Mutating a nanobody against acyl carrier protein

The target is an acyl carrier protein from Pseudomonadota, a member of a family of small proteins that shuttle acyl chains between enzymes. The site is a largely helical surface where hydrophobic side chains sit among acidic ones.

Target sequence: MTNEEQSRTDIRRFVLEDLLLNDAASMPKDDESFLDTGTIDSTGVLEIVMFLEQSYKFKVLDRELVPENLDSIDRLVDFVKRKTHAA

Starting nanobody: QVKLQESGGGLVQPGGSLRLSCASSVPISSLDVMGWYRQAPGKQRELVAGISTNGRTLYADSVKGRFTISRDDAKNTVFLQMNSLTTEDTAVYYCNALVAGKREFYLYWGQGTQVTVSS

Computed backbone of the complex, before any changes:
Amino acid sequence: MTNEEQSRTDIRRFVLEDLLLNDAASMPKDDESFLDTGTIDSTGVLEIVMFLEQSYKFKVLDRELVPENLDSIDRLVDFVKRKTHAA
Amino acid sequence: QVKLQESGGGLVQPGGSLRLSCASSVPISSLDVMGWYRQAPGKQRELVAGISTNGRTLYADSVKGRFTISRDDAKNTVFLQMNSLTTEDTAVYYCNALVAGKREFYLYWGQGTQVTVSS
């Protein structure tokens, strides 16, 4: 059991509940791009930032607002791990 | 290239209202998301509200029910209607635009407008 497994669970729940409004049929695989699959439009980028800052108590810096950090469940899990480990 | 200019800030009493405007130098239909952030003294800048080209909106929990974001594409302007203001809403308010590229998100910021809620 790892903090990564807990973060992944929390992030999947956020994606389902807040981005997809409980449309489970649209749920992406963990490695699928949110933008490519239509999981989010550009407003969803800001929803993701708000979720991260509220849930994990770190600030997302302007230079960190990139698809490599934010555009899939896997990328979000990795980003949270880096931000919370590097504190 | 993209320039954003805020207006409408000022001093207002608790319980009062203000309407902020953000004028864009380019058609706002070309900007994927526009929004408002605020930064109070001693606090980090926080997202307040956003609106997409499709008209979808989002709001911080602290402002839901009190603030309304809207857009007027003909005027290249985004608005933030702020009602039921409290002293905790005192901050510099920044207009922001985000354009999602394939490898980067591009951010554009206005200069900010001061909102002060004080009796």
């Amino acid at each position: 059991m790892t903090n990564e497994e807990q973060s992944r669970t929390d992030i999947r729940r956020f994606v389902l509940e807040d981005l997809l409004l409980n449309d489970a049929a649209s749920m992406p695989k963990d490695d699928e791009s949110f933008l490519d699959t239509g999981t989010i439009d550009s407003t969803g980028v800001l929803e993701i930032v708000m979720f991260l800052e509220q849930s994990y108590k770190f600030k997302v810096l302007d230079r960190e607002l990139v698809p490599e950090n934010l555009d899939s469940i896997d990328r979000l899990v990795d980003f949270v791990k880096r931000k919370t480990h590097a504190a | 290239q993209v320039k954003l200019q805020e207006s409408g800030g000022g001093l207002v009493q608790p319980g009062g209202s203000l309407r902020l405007s953000c004028a864009s130098s380019v058609p706002i239909s070309s900007l994927d998301v526009m929004g408002w952030y605020r930064q109070a003294p001693g606090k980090q800048r926080e997202l307040v509200a956003g609106i997409s080209t499709n008209g979808r909106t989002l709001y911080a929990d602290s402002v839901k029910g009190r603030f309304t974001i809207s857009r007027d594409d003909a005027k290249n302007t985004v608005f933030l209607q702020m009602n039921s203001l409290t002293t905790e809403d005192t901050a510099v308010y920044y207009c922001n635009a985000l354009v999602a590229g394939k490898r980067e998100f591009y951010l554009y910021w206005g200069q900010g407008t001061q909102v002060t809620v004080s009796s």

Numbering runs sequentially along each chain rather than following an antibody scheme. The site centers on the target's stretch from Asp41 to Met50 and another from Lys59 to Leu70, with Leu35 nearby. All structures and effects on binding here are computed, not measured. Each candidate carries one nanobody mutation and is compared with the reference, the best design so far.

1. Methionine in place of Phe105, in CDR3, is computed to be strongly unfavorable. The phenylalanine rests against the target's Leu35, Val45, Leu65, Val66, Pro67 and Leu70, whereas the candidate has no reliable pose. A flexible chain probably covers this hydrophobic patch less well than a broad ring.

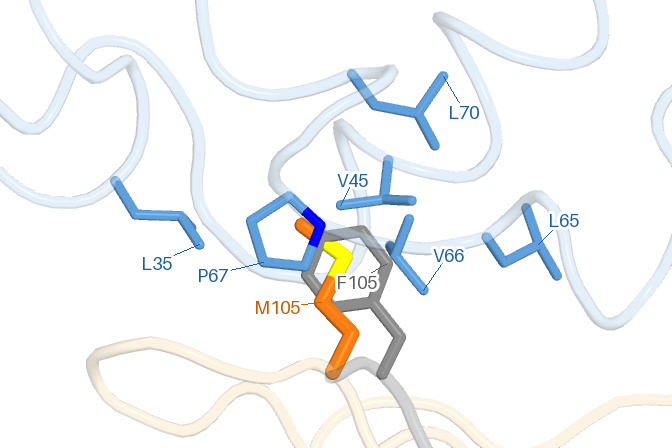
Methionine in place of Phe105 near Leu35, Val45, Leu65, Val66, Pro67 and Leu70, with the old side chain gray, the new one orange and target residues blue. In every panel, a dashed line is a polar contact in that particular model; the text goes by what most predictions agree on, which may be fewer bonds.

2. With serine in place of Lys102, in CDR3, the predicted effect is strongly negative. The lysine only grazes the target's Pro67, which does not explain why the candidate cannot be placed confidently. Losing a positive charge near an acidic protein may matter.

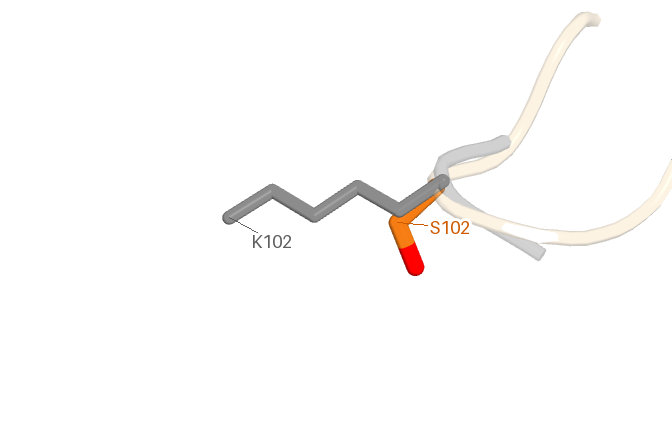
Serine in place of Lys102, laid onto the earlier design's pose, with no target residue close enough to draw.

3. Leucine in place of Glu104, also in CDR3, is computed to be unfavorable. The glutamate just brushes the target's Pro67, and the leucine candidate's pose is uncertain. So faint a contact offers little explanation.

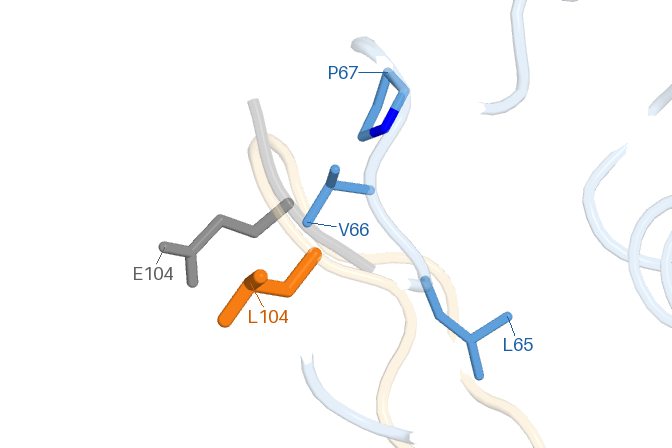
Leucine in place of Glu104, with the target's Leu65, Val66 and Pro67.

4. For serine in place of Asn54, in CDR2, the predicted effect is negative. The asparagine lies at the fringe of the target's Asp41. Serine is shorter and still polar, but yields no dependable pose, and the cause is unclear.

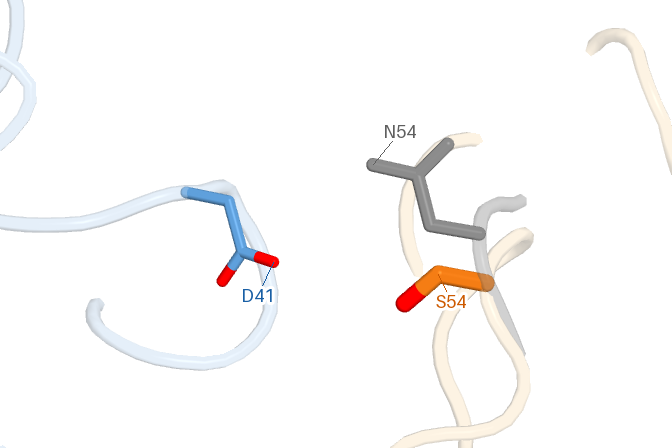
Serine in place of Asn54, beside the target's Asp41.

5. Lysine in place of Leu58, in CDR2, is computed to be highly unfavorable. The leucine lies against the target's Glu47 and Met50. Lysine could in principle pair with that glutamate, but no trustworthy pose emerges, suggesting that compact hydrophobic packing matters more here.

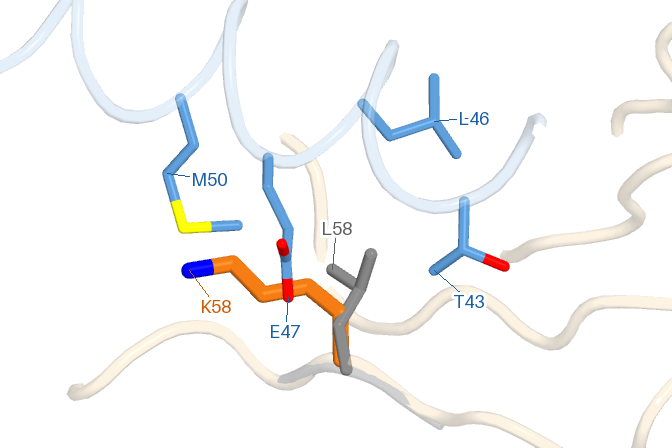
Lysine in place of Leu58, laid onto the earlier design's pose, with the target's Thr43, Leu46, Glu47 and Met50.

6. Tyrosine in place of Val33, in CDR1, has a large negative predicted effect. Valine nestles against the target's Ser42, Thr43 and Leu46, while the tyrosine candidate finds no convincing position. The space may be too tight for a ring.

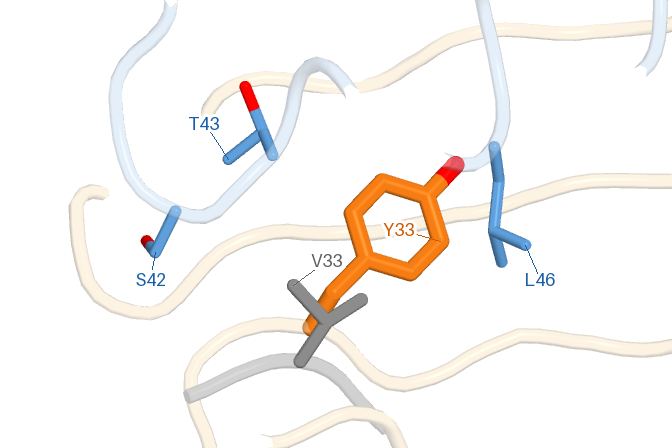
Tyrosine in place of Val33, with the target's Ser42, Thr43 and Leu46.

7. Valine in place of Leu98, in CDR3, is computed to be strongly unfavorable. Leucine only just reaches the target's Ser42, Val45 and Leu46, and with valine the pose becomes unreliable. A shorter side chain plausibly leaves a gap.

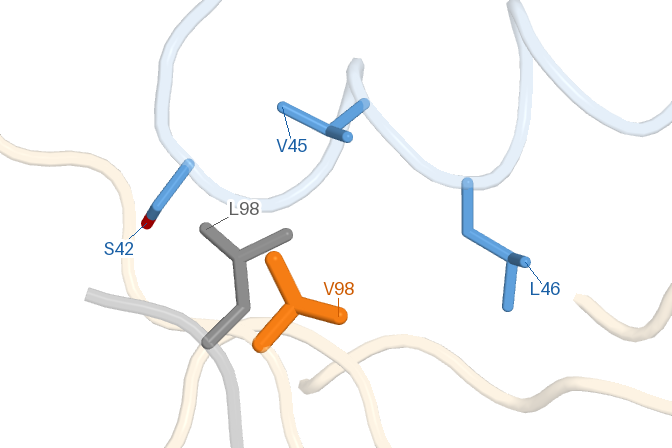
Valine in place of Leu98, with the target's Ser42, Val45 and Leu46.

8. With glycine in place of Ser52, in CDR2, the predicted effect is positive. Both residues make only glancing contact with the target's Thr43, so the contacts leave the gain unexplained, though glycine may let the loop settle differently. This candidate becomes the reference, and Gly52 is carried forward.

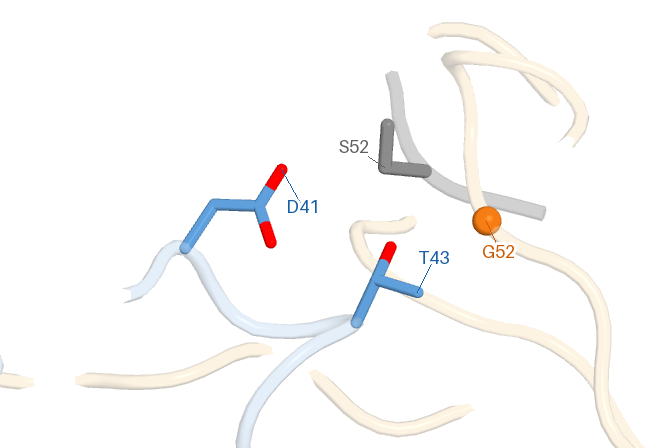
Glycine in place of Ser52, with the target's Asp41 and Thr43.

9. Methionine in place of Phe105, now alongside Gly52, is computed to be unfavorable. Methionine keeps the ring's contacts with the target's Val45, Val66 and Pro67 but gives up Leu35 and Leu65. This supports the idea that the patch needs a broad side chain.

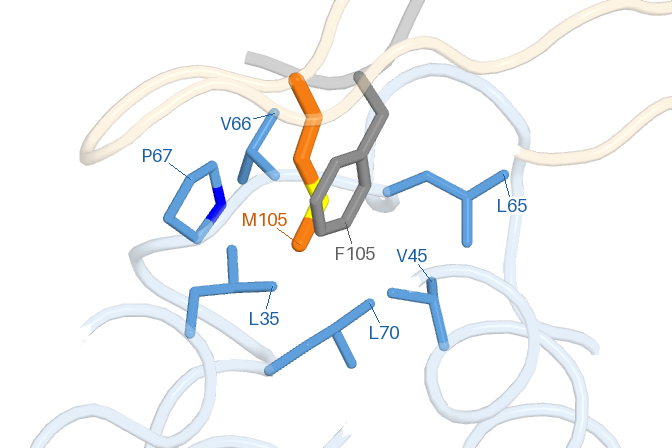
Methionine in place of Phe105, with the target's Leu35, Val45, Leu65, Val66, Pro67 and Leu70.

10. For aspartate in place of Glu104, the predicted effect is negative. Aspartate skims the target's Leu65 and Val66 as well as Pro67. Elsewhere, the nanobody's Asp32 gains a backbone hydrogen bond with target Ser42, and its Arg56 meets target Asp41. These gains do not explain the result, but as neither leucine nor aspartate matches glutamate, both length and charge may count.

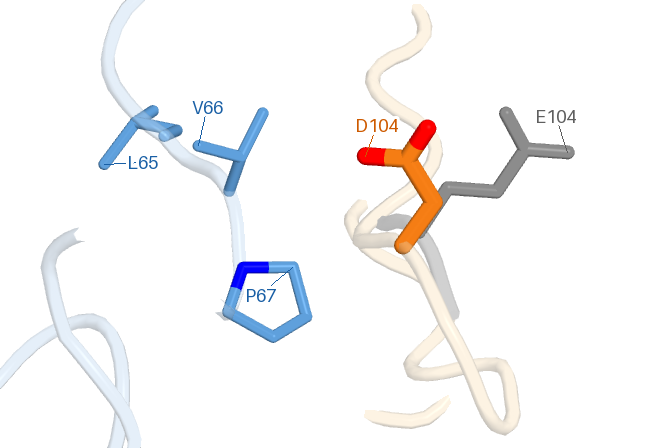
Aspartate in place of Glu104, with the target's Leu65, Val66 and Pro67.

11. Isoleucine in place of Val33 is computed to be very unfavorable. Valine touches the target's Ser42 and Leu46 in the reference, and adding just one carbon leaves no credible pose. The fit here seems to depend on exact shape.

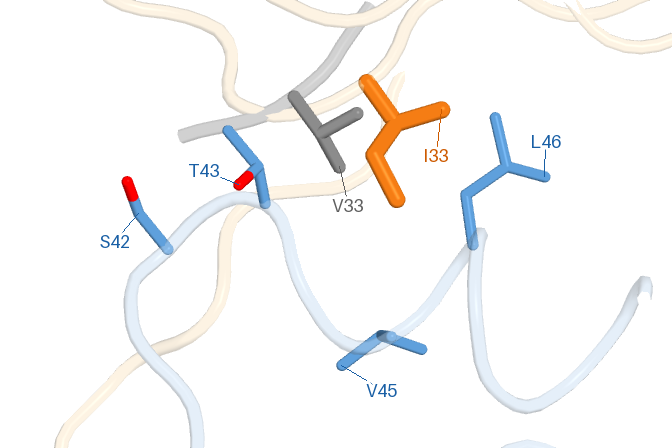
Isoleucine in place of Val33, with the target's Ser42, Thr43, Val45 and Leu46.

12. Phenylalanine in place of Arg56, in CDR2, has a negative predicted effect. Arginine forms a salt bridge with the target's Glu47 and a hydrogen bond to the backbone of its Asp18. The ring merely leans on Glu47, so the lost polar interactions are the likely cost.

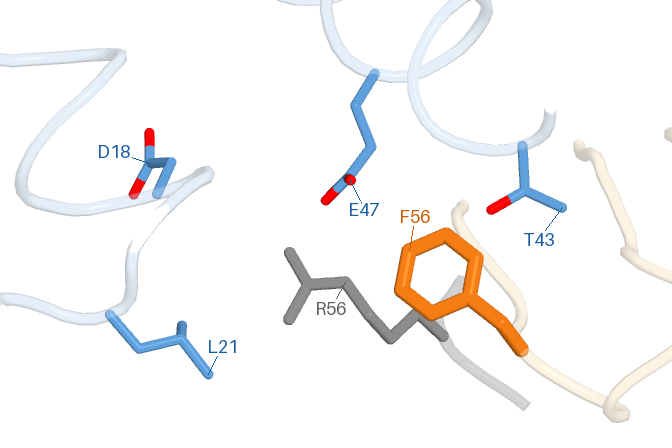
Phenylalanine in place of Arg56, with the target's Asp18, Leu21, Thr43 and Glu47.

13. Glutamate in place of Asp32, in CDR1, is computed to be favorable. Both acids touch and hydrogen-bond to the target's Ser42. The nanobody's Leu47 and Ala60 gain contacts with target Val49 and Met50, respectively, so the longer side chain may permit better seating. Glu32 joins Gly52 in the new reference.

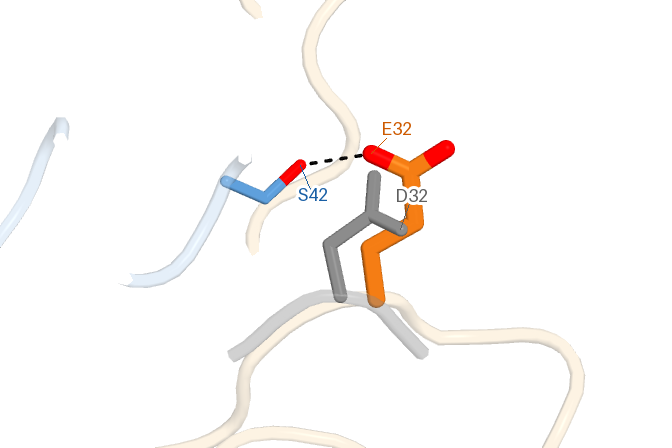
Glutamate in place of Asp32, beside the target's Ser42.

14. When tyrosine in place of Val33 is tried on this reference, the predicted effect is strongly negative. Tyrosine keeps the target's Thr43 and Leu46 but trades Ser42 for Glu47. In the nanobody framework, Gln44 and Glu46 lose target Lys59, and Leu47 loses target Val49, as though the ring shifts the whole binder.

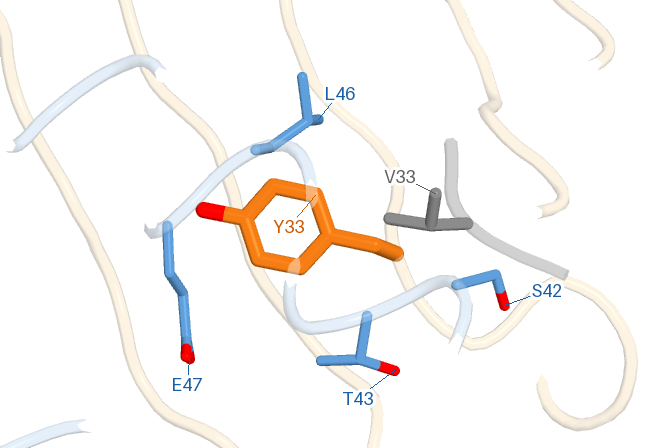
Tyrosine in place of Val33, with the target's Ser42, Thr43, Leu46 and Glu47.

15. Phenylalanine in place of Val33 is computed to be unfavorable. It retains valine's partners on the target, Ser42, Thr43 and Leu46, but the nanobody's Glu32, Glu46 and Leu47 lose their packing against target Ser42, Lys59 and Val49, respectively. Extra bulk appears to disturb other contacts, although size alone cannot explain why isoleucine's penalty is larger.

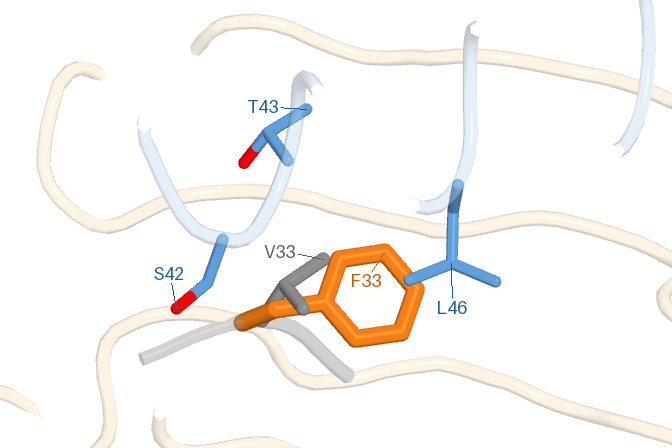
Phenylalanine in place of Val33, with the target's Ser42, Thr43 and Leu46.

16. The predicted effect of tyrosine in place of Leu58 is negative. Tyrosine preserves contact with the target's Leu46, Glu47 and Met50 and adds a hydrogen bond to Glu47. However, the nanobody's Gln44 moves from target Lys59 to Leu61, its Glu46 also loses Lys59, and its Leu47 loses target Val49. The new bond apparently does not pay for accommodating the ring.

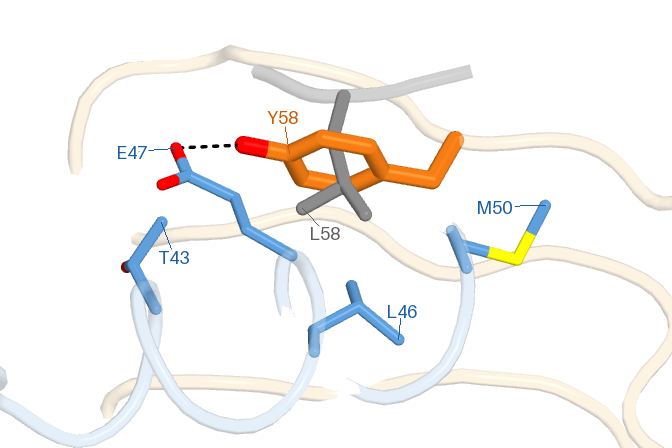
Tyrosine in place of Leu58, with the target's Thr43, Leu46, Glu47 and Met50.

17. Phenylalanine in place of Leu98 is computed to be favorable. Where leucine only grazes the target's Ser42, Val45, Leu46 and Leu65, the ring presses against them all. The nanobody's Leu58 also gains target Thr43, while its Glu46 loses packing and a salt bridge with target Lys59, and its Leu47 loses target Leu46. Given the valine result, filling this space seems to outweigh those losses. Phe98 is kept.

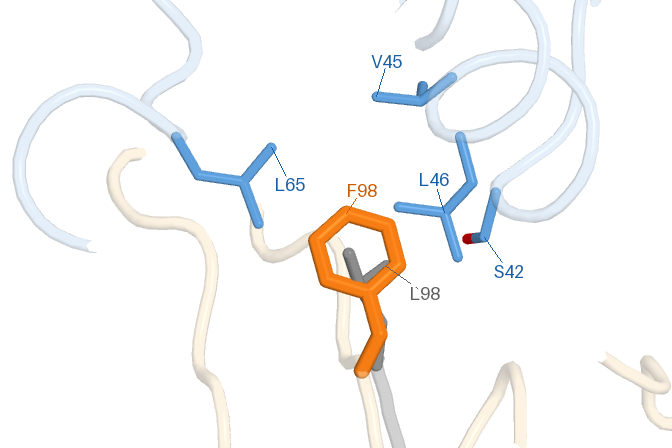
Phenylalanine in place of Leu98, with the target's Ser42, Val45, Leu46 and Leu65.

The best design overall combines Glu32, Gly52 and Phe98. Its predicted binding is far better than that of the starting nanobody, and its interface is modelled with confidence.

Final nanobody: QVKLQESGGGLVQPGGSLRLSCASSVPISSLEVMGWYRQAPGKQRELVAGIGTNGRTLYADSVKGRFTISRDDAKNTVFLQMNSLTTEDTAVYYCNAFVAGKREFYLYWGQGTQVTVSS

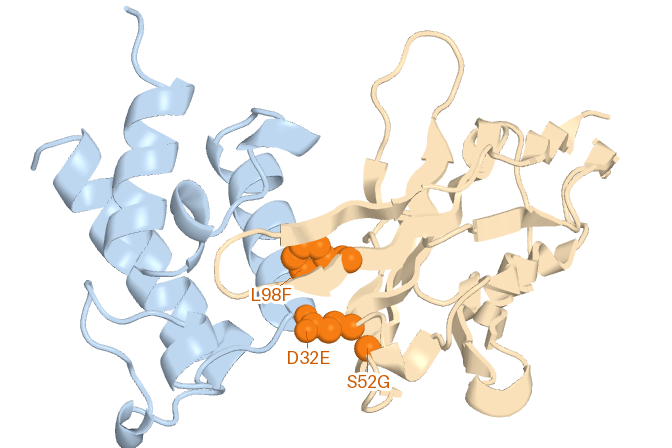
The final complex, with the target pale blue, the nanobody pale orange and the side chains that differ from the start as orange spheres.

For this target, the predictions favor broad hydrophobic side chains at two CDR3 positions. The nanobody's Phe105 covers the target patch of Leu35, Val45 and Leu65 to Pro67, plus Leu70, while its Phe98 fills the space beside target Ser42, Val45, Leu46 and Leu65. Against the target helix bearing Thr43, they favor more compact residues: valine at nanobody position 33, leucine at 58 and glycine at 52.

Polar contacts complete the modelled interface. The nanobody's Glu32 hydrogen-bonds to target Ser42, and its Arg56 forms salt bridges with target Asp41 and Glu47. Its Trp109 hydrogen-bonds to target Asp62, and its Leu107 lies against target Asp62 and Leu65, though neither position is tested here.

The predictions argue against enlarging the nanobody's Val33, trimming the side chains at 98 or 105, putting lysine or tyrosine at 58, or giving up the charge at 56. They also favor retaining its Asn54, Lys102 and Glu104, where light contact with the target does not make a position free to change.